# Editing a minibinder against a bacterial YdhG-like domain-containing protein

Target sequence: MNSLNPEVTIFLDSLNHPLRFEIQLLREIILGSSKGLNENIKWNGPNYTFQDADRITMKIQPPKQIQLIFHRGAKKLEQPKQKLIQTDSKLLVWKENDRAIAGFKNMEDIKAAQEELKEIVIKWIEQSSE

Starting binder: DKEFDRKFEFIYGILQDYQNIRYEGLFDMFKQFKEKMENAKSKKERKEIIADFDFYWKNNPEDLKELVRDYREWKKEKGQ

Structure prediction before any mutation:
Amino acid sequence: MNSLNPEVTIFLDSLNHPLRFEIQLLREIILGSSKGLNENIKWNGPNYTFQDADRITMKIQPPKQIQLIFHRGAKKLEQPKQKLIQTDSKLLVWKENDRAIAGFKNMEDIKAAQEELKEIVIKWIEQSSE
Amino acid sequence: DKEFDRKFEFIYGILQDYQNIRYEGLFDMFKQFKEKMENAKSKKERKEIIADFDFYWKNNPEDLKELVRDYREWKKEKGQ
């Protein structure tokens, strides 16, 4: 079972972030959605890797909202011909076929989207694996 | 690259002086970049380090402007 990384918890607790509880729930949803995920600090926030590849990054600054960035890491890869995952969800704002963003402003947003978000995480990890 | 180095040192200087908790993770990112580049042993490794660093700005396009603005305001309050 994927567990919360204590170093990330210490980092988050030091920030006195107004959306700390929201961040906590998002961490739990992501780590609980797919096996083999690891959590670290990268790019000024929580970051999620699968098989040592960067896949999901949590943007927590500025503190007005939390954004999850779904991607395939910093190394330039050939762009897929279609969006990396196919979903009916309206949570994702696509920037490229392999990069999409979901934003959450409060606890209610996250709770309402919880099952959709789990499904997106699962699909992203499956379709970004090579 | 002289332009990259100039921009890096400008922002790094701000982060060193300001040390605001909001930007602690960004400051850590700059420190890690500097250390990794100093320890890099190949052109390939340097390219990967630069790509990681540059990826931040792709997803955080307003952060530099916000940092500079916050820093200037803090300096005004301090310098009266």
């Amino acid at each position: 079972m994927n567990s919360l990384n204590p170093e990330v918890t210490i980092f988050l607790d030091s920030l006195n972030h107004p959306l700390r509880f929201e961040i906590q729930l998002l961490r739990e949803i992501i780590l609980g959605s797919s096996k083999g995920l690891n959590e670290n600090i990268k790019w000024n926030g929580p970051n999620y890797t699968f098989q040592d590849a960067d896949r999901i990054t949590m943007k927590i600054q500025p503190p007005k909202q939390i954004q999850l960035i779904f991607h395939r890491g910093a190394k330039k890869l050939e762009q897929p011909k279609q969006k990396l995952i196919q979903t009916d969800s309206k949570l994702l704002v696509w920037k490229e076929n392999d990069r999409a963003i979901a934003g959450f402003k409060n606890m209610e947003d996250i709770k309402a989207a919880q099952e959709e978000l789990k499904e997106i995480v699962i699909k992203w990890i499956e379709q970004s694996s090579e | 690259d002289k332009e990259f180095d100039r921009k890096f040192e400008f922002i790094y200087g701000i982060l060193q002086d300001y040390q605001n908790i909001r930007y602690e993770g960004l400051f850590d990112m700059f420190k890690q970049f500097k250390e990794k580049m100093e320890n890099a042993k190949s052109k390939k490794e340097r390219k990967e380090i630069i790509a990681d660093f540059d990826f931040y700005w792709k997803n955080n396009p307003e952060d530099l402007k916000e940092l500079v603005r916050d820093y200037r305001e803090w300096k005004k309050e301090k310098g009266q």

All structures and binding effects described here are computed predictions, not measurements.

## Step 1: D5R

What does reversing a charge in the binder's first helix do?

Prediction: D5R is expected to help, and this design becomes the incumbent, the base for further edits. Neither side chain has a stable contact with the target, so the benefit may be indirect. Elsewhere, binder R22 now rests against target Q61, and binder G25 gains a backbone hydrogen bond to target N44.

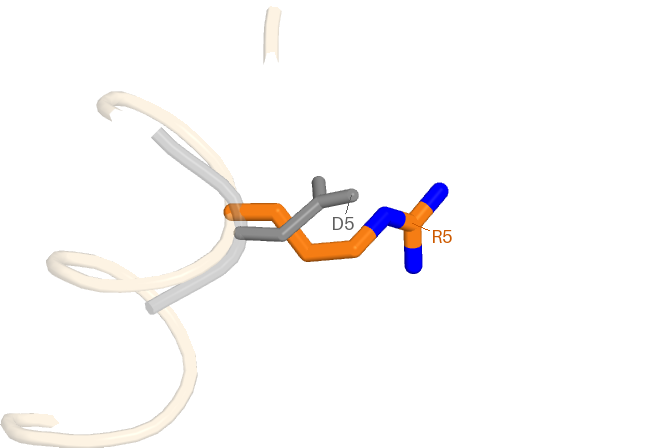
D5R, with the old side chain gray and the new one orange; target residues, otherwise blue, are too distant to appear. Throughout, dashed lines are the polar contacts of just the one model drawn; the description keeps to bonds found in a majority of the models.

## Step 2: R22M

Can methionine replace arginine in the binder's loop?

Prediction: R22M is computed to be strongly unfavorable, so arginine stays. R22 lies against target Q61 and P62, whereas methionine meets target L15 and makes a backbone hydrogen bond to Q61. The bond between binder G25 and target N44 disappears, which may account for part of the cost.

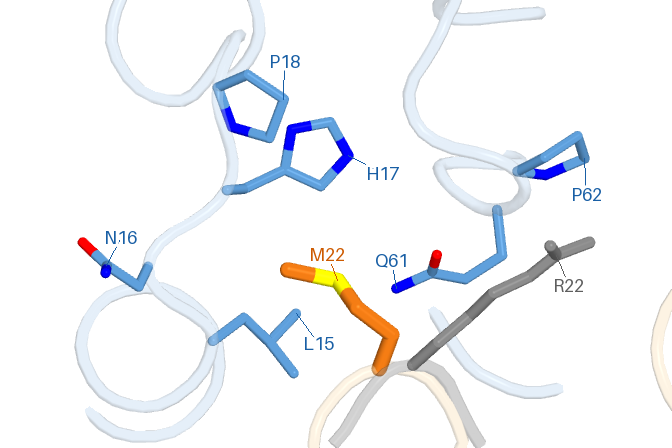
R22M beside target L15, Q61 and P62.

## Step 3: Q19G/L26F/P61L

What happens when the loop, second helix and third helix change together?

Prediction: Q19G/L26F/P61L is expected to help, and all three edits join the incumbent. Binder L26 makes a backbone hydrogen bond to target N44; F26 instead lies against target P62, a plausible fit because aromatic rings pair well with proline. Binder positions 19 and 61 have no lasting target contact before or after.

The binder also shifts. Its I21 and R22 give up their packing with target L15, Q61 and P62, while its Y23 reaches P62. Target N44 gains packing from binder M29 and a hydrogen bond from binder Q32. No single edit can take the credit.

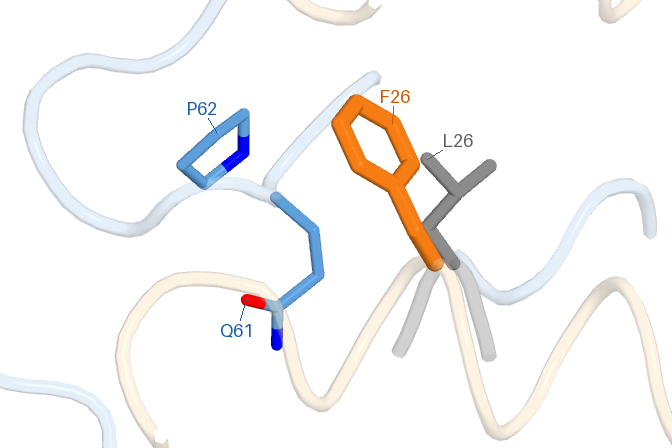
L26F near target Q61 and P62, with the old binder overlaid on the new pose.

## Step 4: R22M

How does the same methionine fare in the shifted pose?

Prediction: R22M now comes out about neutral and is not kept. Arginine sits near the similarly positive target K64, while methionine touches target P62 and P63. That seemingly attractive trade brings no clear gain. The contrast with step 2 suggests that this edit's effect depends on its surroundings.

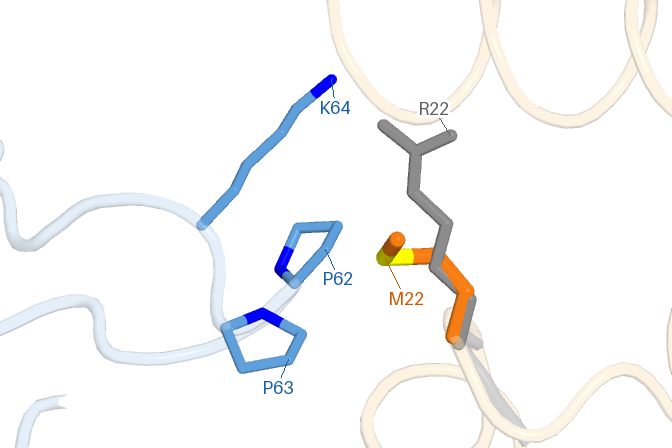
R22M with target P62, P63 and K64.

## Step 5: Q16N/D28E/M29K

What comes of two conservative swaps plus a lysine in the second helix?

Prediction: Q16N/D28E/M29K is expected to hurt badly and is discarded. Binder position 16 stays off the interface, and position 28 still only grazes target N44. K29 retains methionine's contacts with target W43 and N44, but its charge may be costly there. Binder D52 also loses its salt bridge to target K42, and binder F55 parts from target R99. The individual effects cannot be separated.

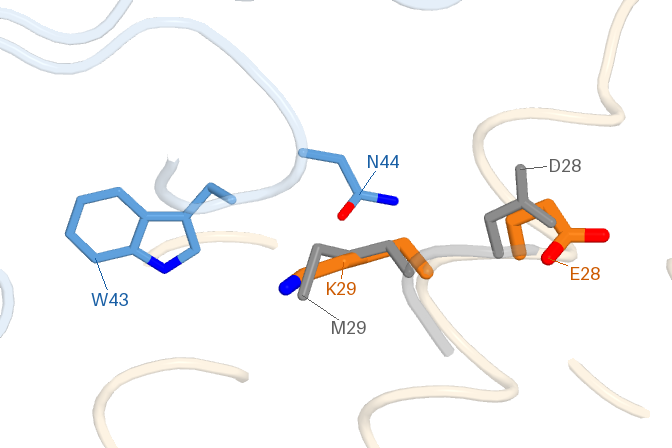
M29K and D28E next to target W43 and N44.

## Step 6: K78R

Does exchanging positive residues near the binder's end matter?

Prediction: K78R makes essentially no computed difference, and the incumbent stands. Neither residue engages the target from this part of the third helix, and the charge is preserved.

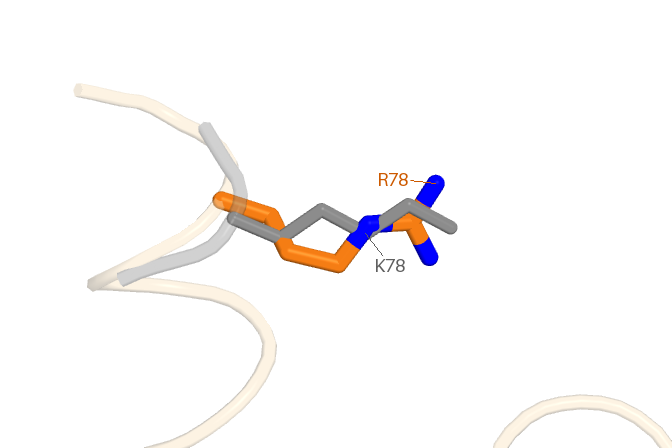
K78R, with no target residue near enough to draw.

## Step 7: F55Q

Can a polar amide stand in for a ring in the third helix?

Prediction: F55Q is computed to be highly unfavorable, so phenylalanine remains. Its ring nestles among target W43, H71, A74 and R99, of which glutamine keeps only W43 and A74. Hydrogen bonds from binder G25 to target N44 and binder N60 to target K59 also vanish. The site seems to prefer nonpolar bulk.

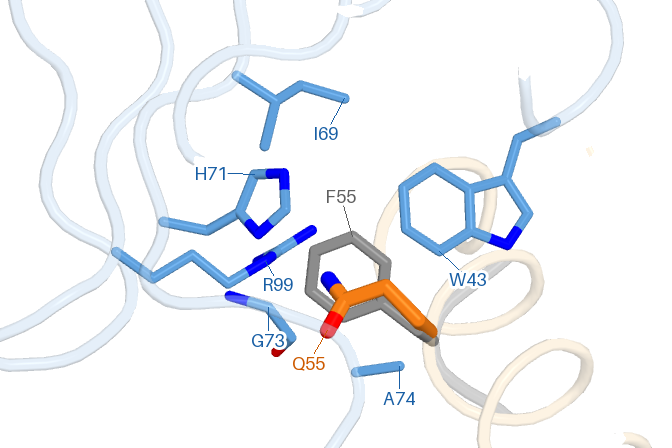
F55Q among target W43, H71, A74 and R99.

## Step 8: G13P

What does a proline do in the first helix?

Prediction: G13P is expected neither to help nor to hurt appreciably, and is left out. Proline often strains helices, but no net penalty shows at this position away from the interface. Binder A51 gains contact with target A74, while binder Q32 loses its hydrogen bond to target N44.

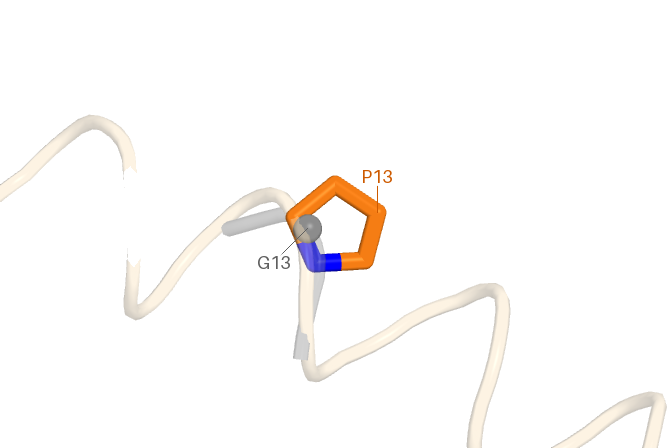
G13P, too far from the target for any of its residues to appear.

## Step 9: F55V/Y56M/K58E

What if the third helix trades away two rings and reverses a charge?

Prediction: F55V/Y56M/K58E is expected to hurt severely, leaving the incumbent in place. Valine reaches target W43 and A74 but not H71 or R99, and methionine preserves tyrosine's contact with W43. Binder K58 forms a salt bridge with target E96; glutamate pairs with target R99 instead and faces E96's negative charge. Both the underfilled site and that repulsion could contribute.

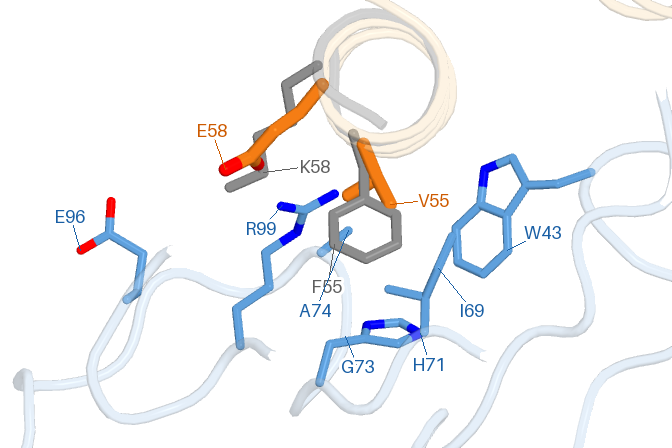
F55V and K58E with target W43, H71, A74, E96 and R99.

## Step 10: Y56I/D63S/E66R

How does the third helix respond to replacing a tyrosine and two acids?

Prediction: Y56I/D63S/E66R is computed to be very unfavorable and is dropped. The variant cannot be placed reliably on the target, so its contacts are unknown. In the incumbent, Y56 touches target W43, D63 forms salt bridges with target K59 and K64, and E66 also pairs with K64. Removing those acids and adding a positive charge plausibly spoils the match to the lysines.

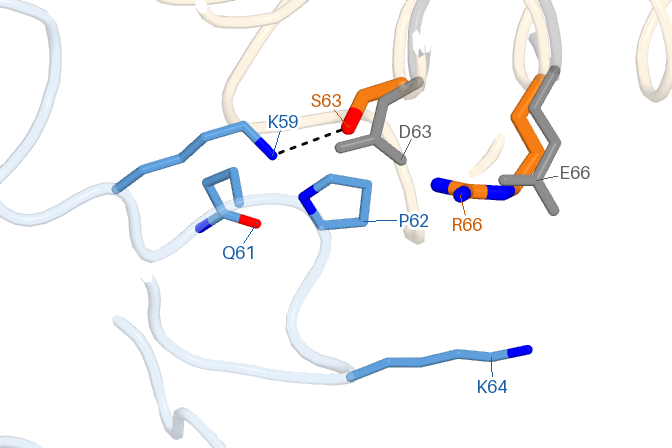
D63S and E66R near target K59, Q61, P62 and K64.

## Step 11: F55N

What about a shorter amide at binder position 55?

Prediction: F55N is expected to hurt greatly and is not adopted. No trustworthy bound arrangement emerges. Asparagine is probably too small and polar to replace the ring against target W43, H71, A74 and R99.

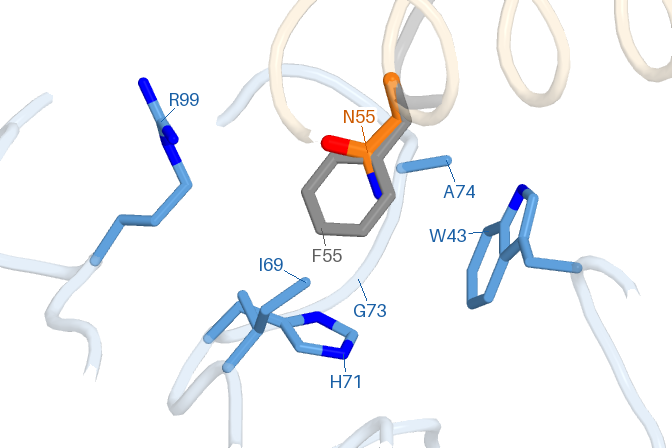
F55N overlaid on the earlier design's pose, beside target W43, H71, A74 and R99.

## Step 12: F55L

Can leucine occupy the same site?

Prediction: F55L is computed to be roughly neutral, so the incumbent keeps F55. Leucine holds on to target W43, H71 and A74 and exchanges R99 for G73, while binder A51 also meets A74. A sizeable hydrophobic side chain apparently suffices here, even without an aromatic ring.

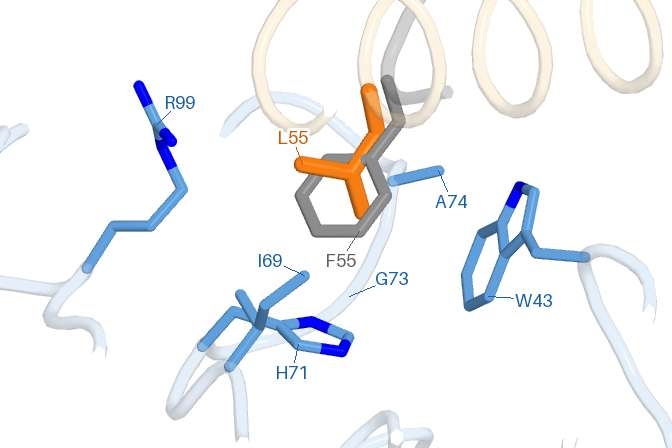
F55L surrounded by target W43, H71, G73, A74 and R99.

## Step 13: D52F

What follows when an acid in the third helix becomes aromatic?

Prediction: D52F is computed to be sharply unfavorable, and aspartate stays. D52 forms a salt bridge with target K42 and both touches target W43 and makes a backbone hydrogen bond to it. Phenylalanine finds no lasting partner. The binder shifts, with its G25 and N60 losing hydrogen bonds and its F55 leaving target R99, which suggests that D52 anchors the pose.

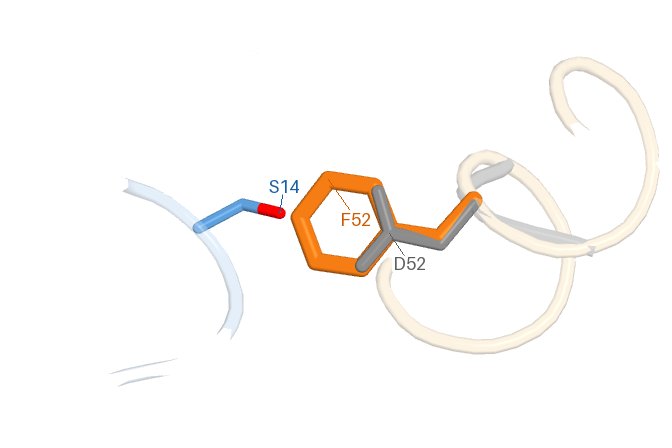
D52F near target S14, with the old binder superimposed on the new pose.

## Step 14: Y23T/Y56F/E66R

What is the effect of replacing two tyrosines and reversing a charge?

Prediction: Y23T/Y56F/E66R is expected to hurt considerably and is set aside. Binder F56 still meets target W43, but T23 loses tyrosine's contact with target P62, and R66 loses glutamate's salt bridge to target K64. Binder F26 also leaves P62, and binder G25 and Q32 stop hydrogen bonding to target N44. The damage may be spread across these sites.

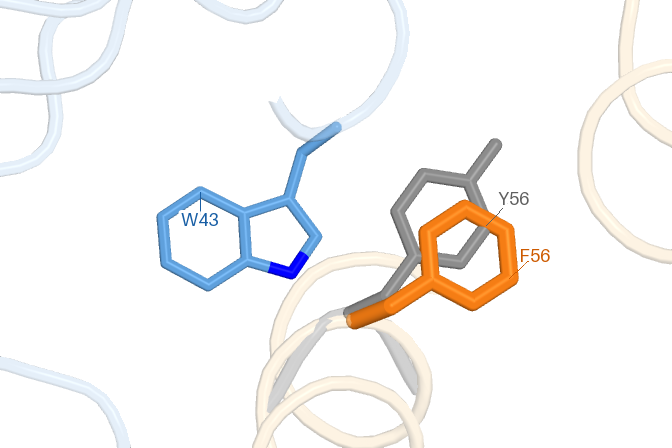
Y56F beside target W43.

## Step 15: Q16K/N20D/R22L

Does rearranging charges in and around the binder's loop matter?

Prediction: Q16K/N20D/R22L is computed to be heavily unfavorable, so nothing carries forward. Binder positions 16 and 20 remain without stable target contacts. Leucine removes arginine's charge near target K64 and touches target P62 and P63, while binder F55 loses target R99. Similar changes are tolerated in steps 4 and 12, so the contacts do not explain this result.

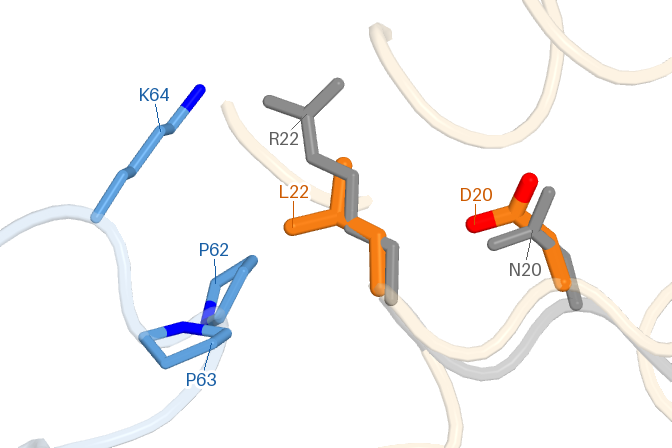
R22L and N20D with target P62, P63 and K64.

## Step 16: F33G/A51G/F55E

What do two helix glycines and an acid at position 55 bring?

Prediction: F33G/A51G/F55E is expected to hurt substantially and is rejected. Binder position 33 loses its faint contact with target W43, and position 51 still just brushes target A74. E55 keeps the ring's contacts with W43 and A74, hydrogen bonds to target H71 and forms a salt bridge with target R99. These polar bonds may not repay the cost of burying a charge, and the glycines may also loosen their helices.

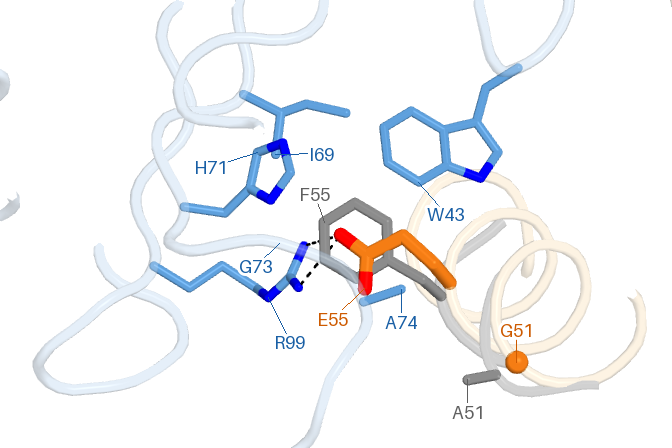
F55E and A51G among target W43, H71, A74 and R99.

## The final design: D5R/Q19G/L26F/P61L

The best design is the incumbent from step 3. It is computed to be far more favorable than the start, with a confidently predicted interface.

Final binder: DKEFRRKFEFIYGILQDYGNIRYEGFFDMFKQFKEKMENAKSKKERKEIIADFDFYWKNNLEDLKELVRDYREWKKEKGQ

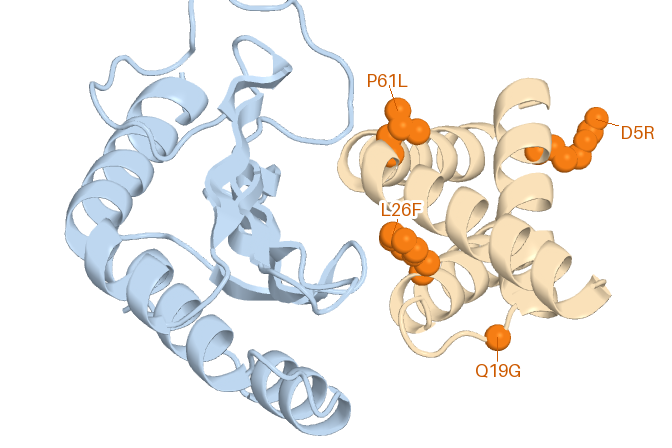
The final complex, with the target pale blue, the binder pale orange and side chains changed from the start as orange spheres.

## What this target wants

The predictions favor a large hydrophobic residue, phenylalanine or leucine, at binder position 55 against target W43, H71 and A74, together with aspartate at position 52 facing target K42. Single edits support both preferences and argue against amides at 55 or phenylalanine at 52.

Evidence from combined edits is less direct. It favors aromatics at binder positions 23 and 26 against target P62, uncharged bulk at 29 and 56 beside target W43, lysine at 58 near target E96, and acids at 63 and 66 opposite the target's K59 and K64 patch, where added positive charge seems best avoided.

The predictions also favor preserving the backbone hydrogen bond from binder G25 to target N44, and keeping binder R5 even though it lies away from the interface.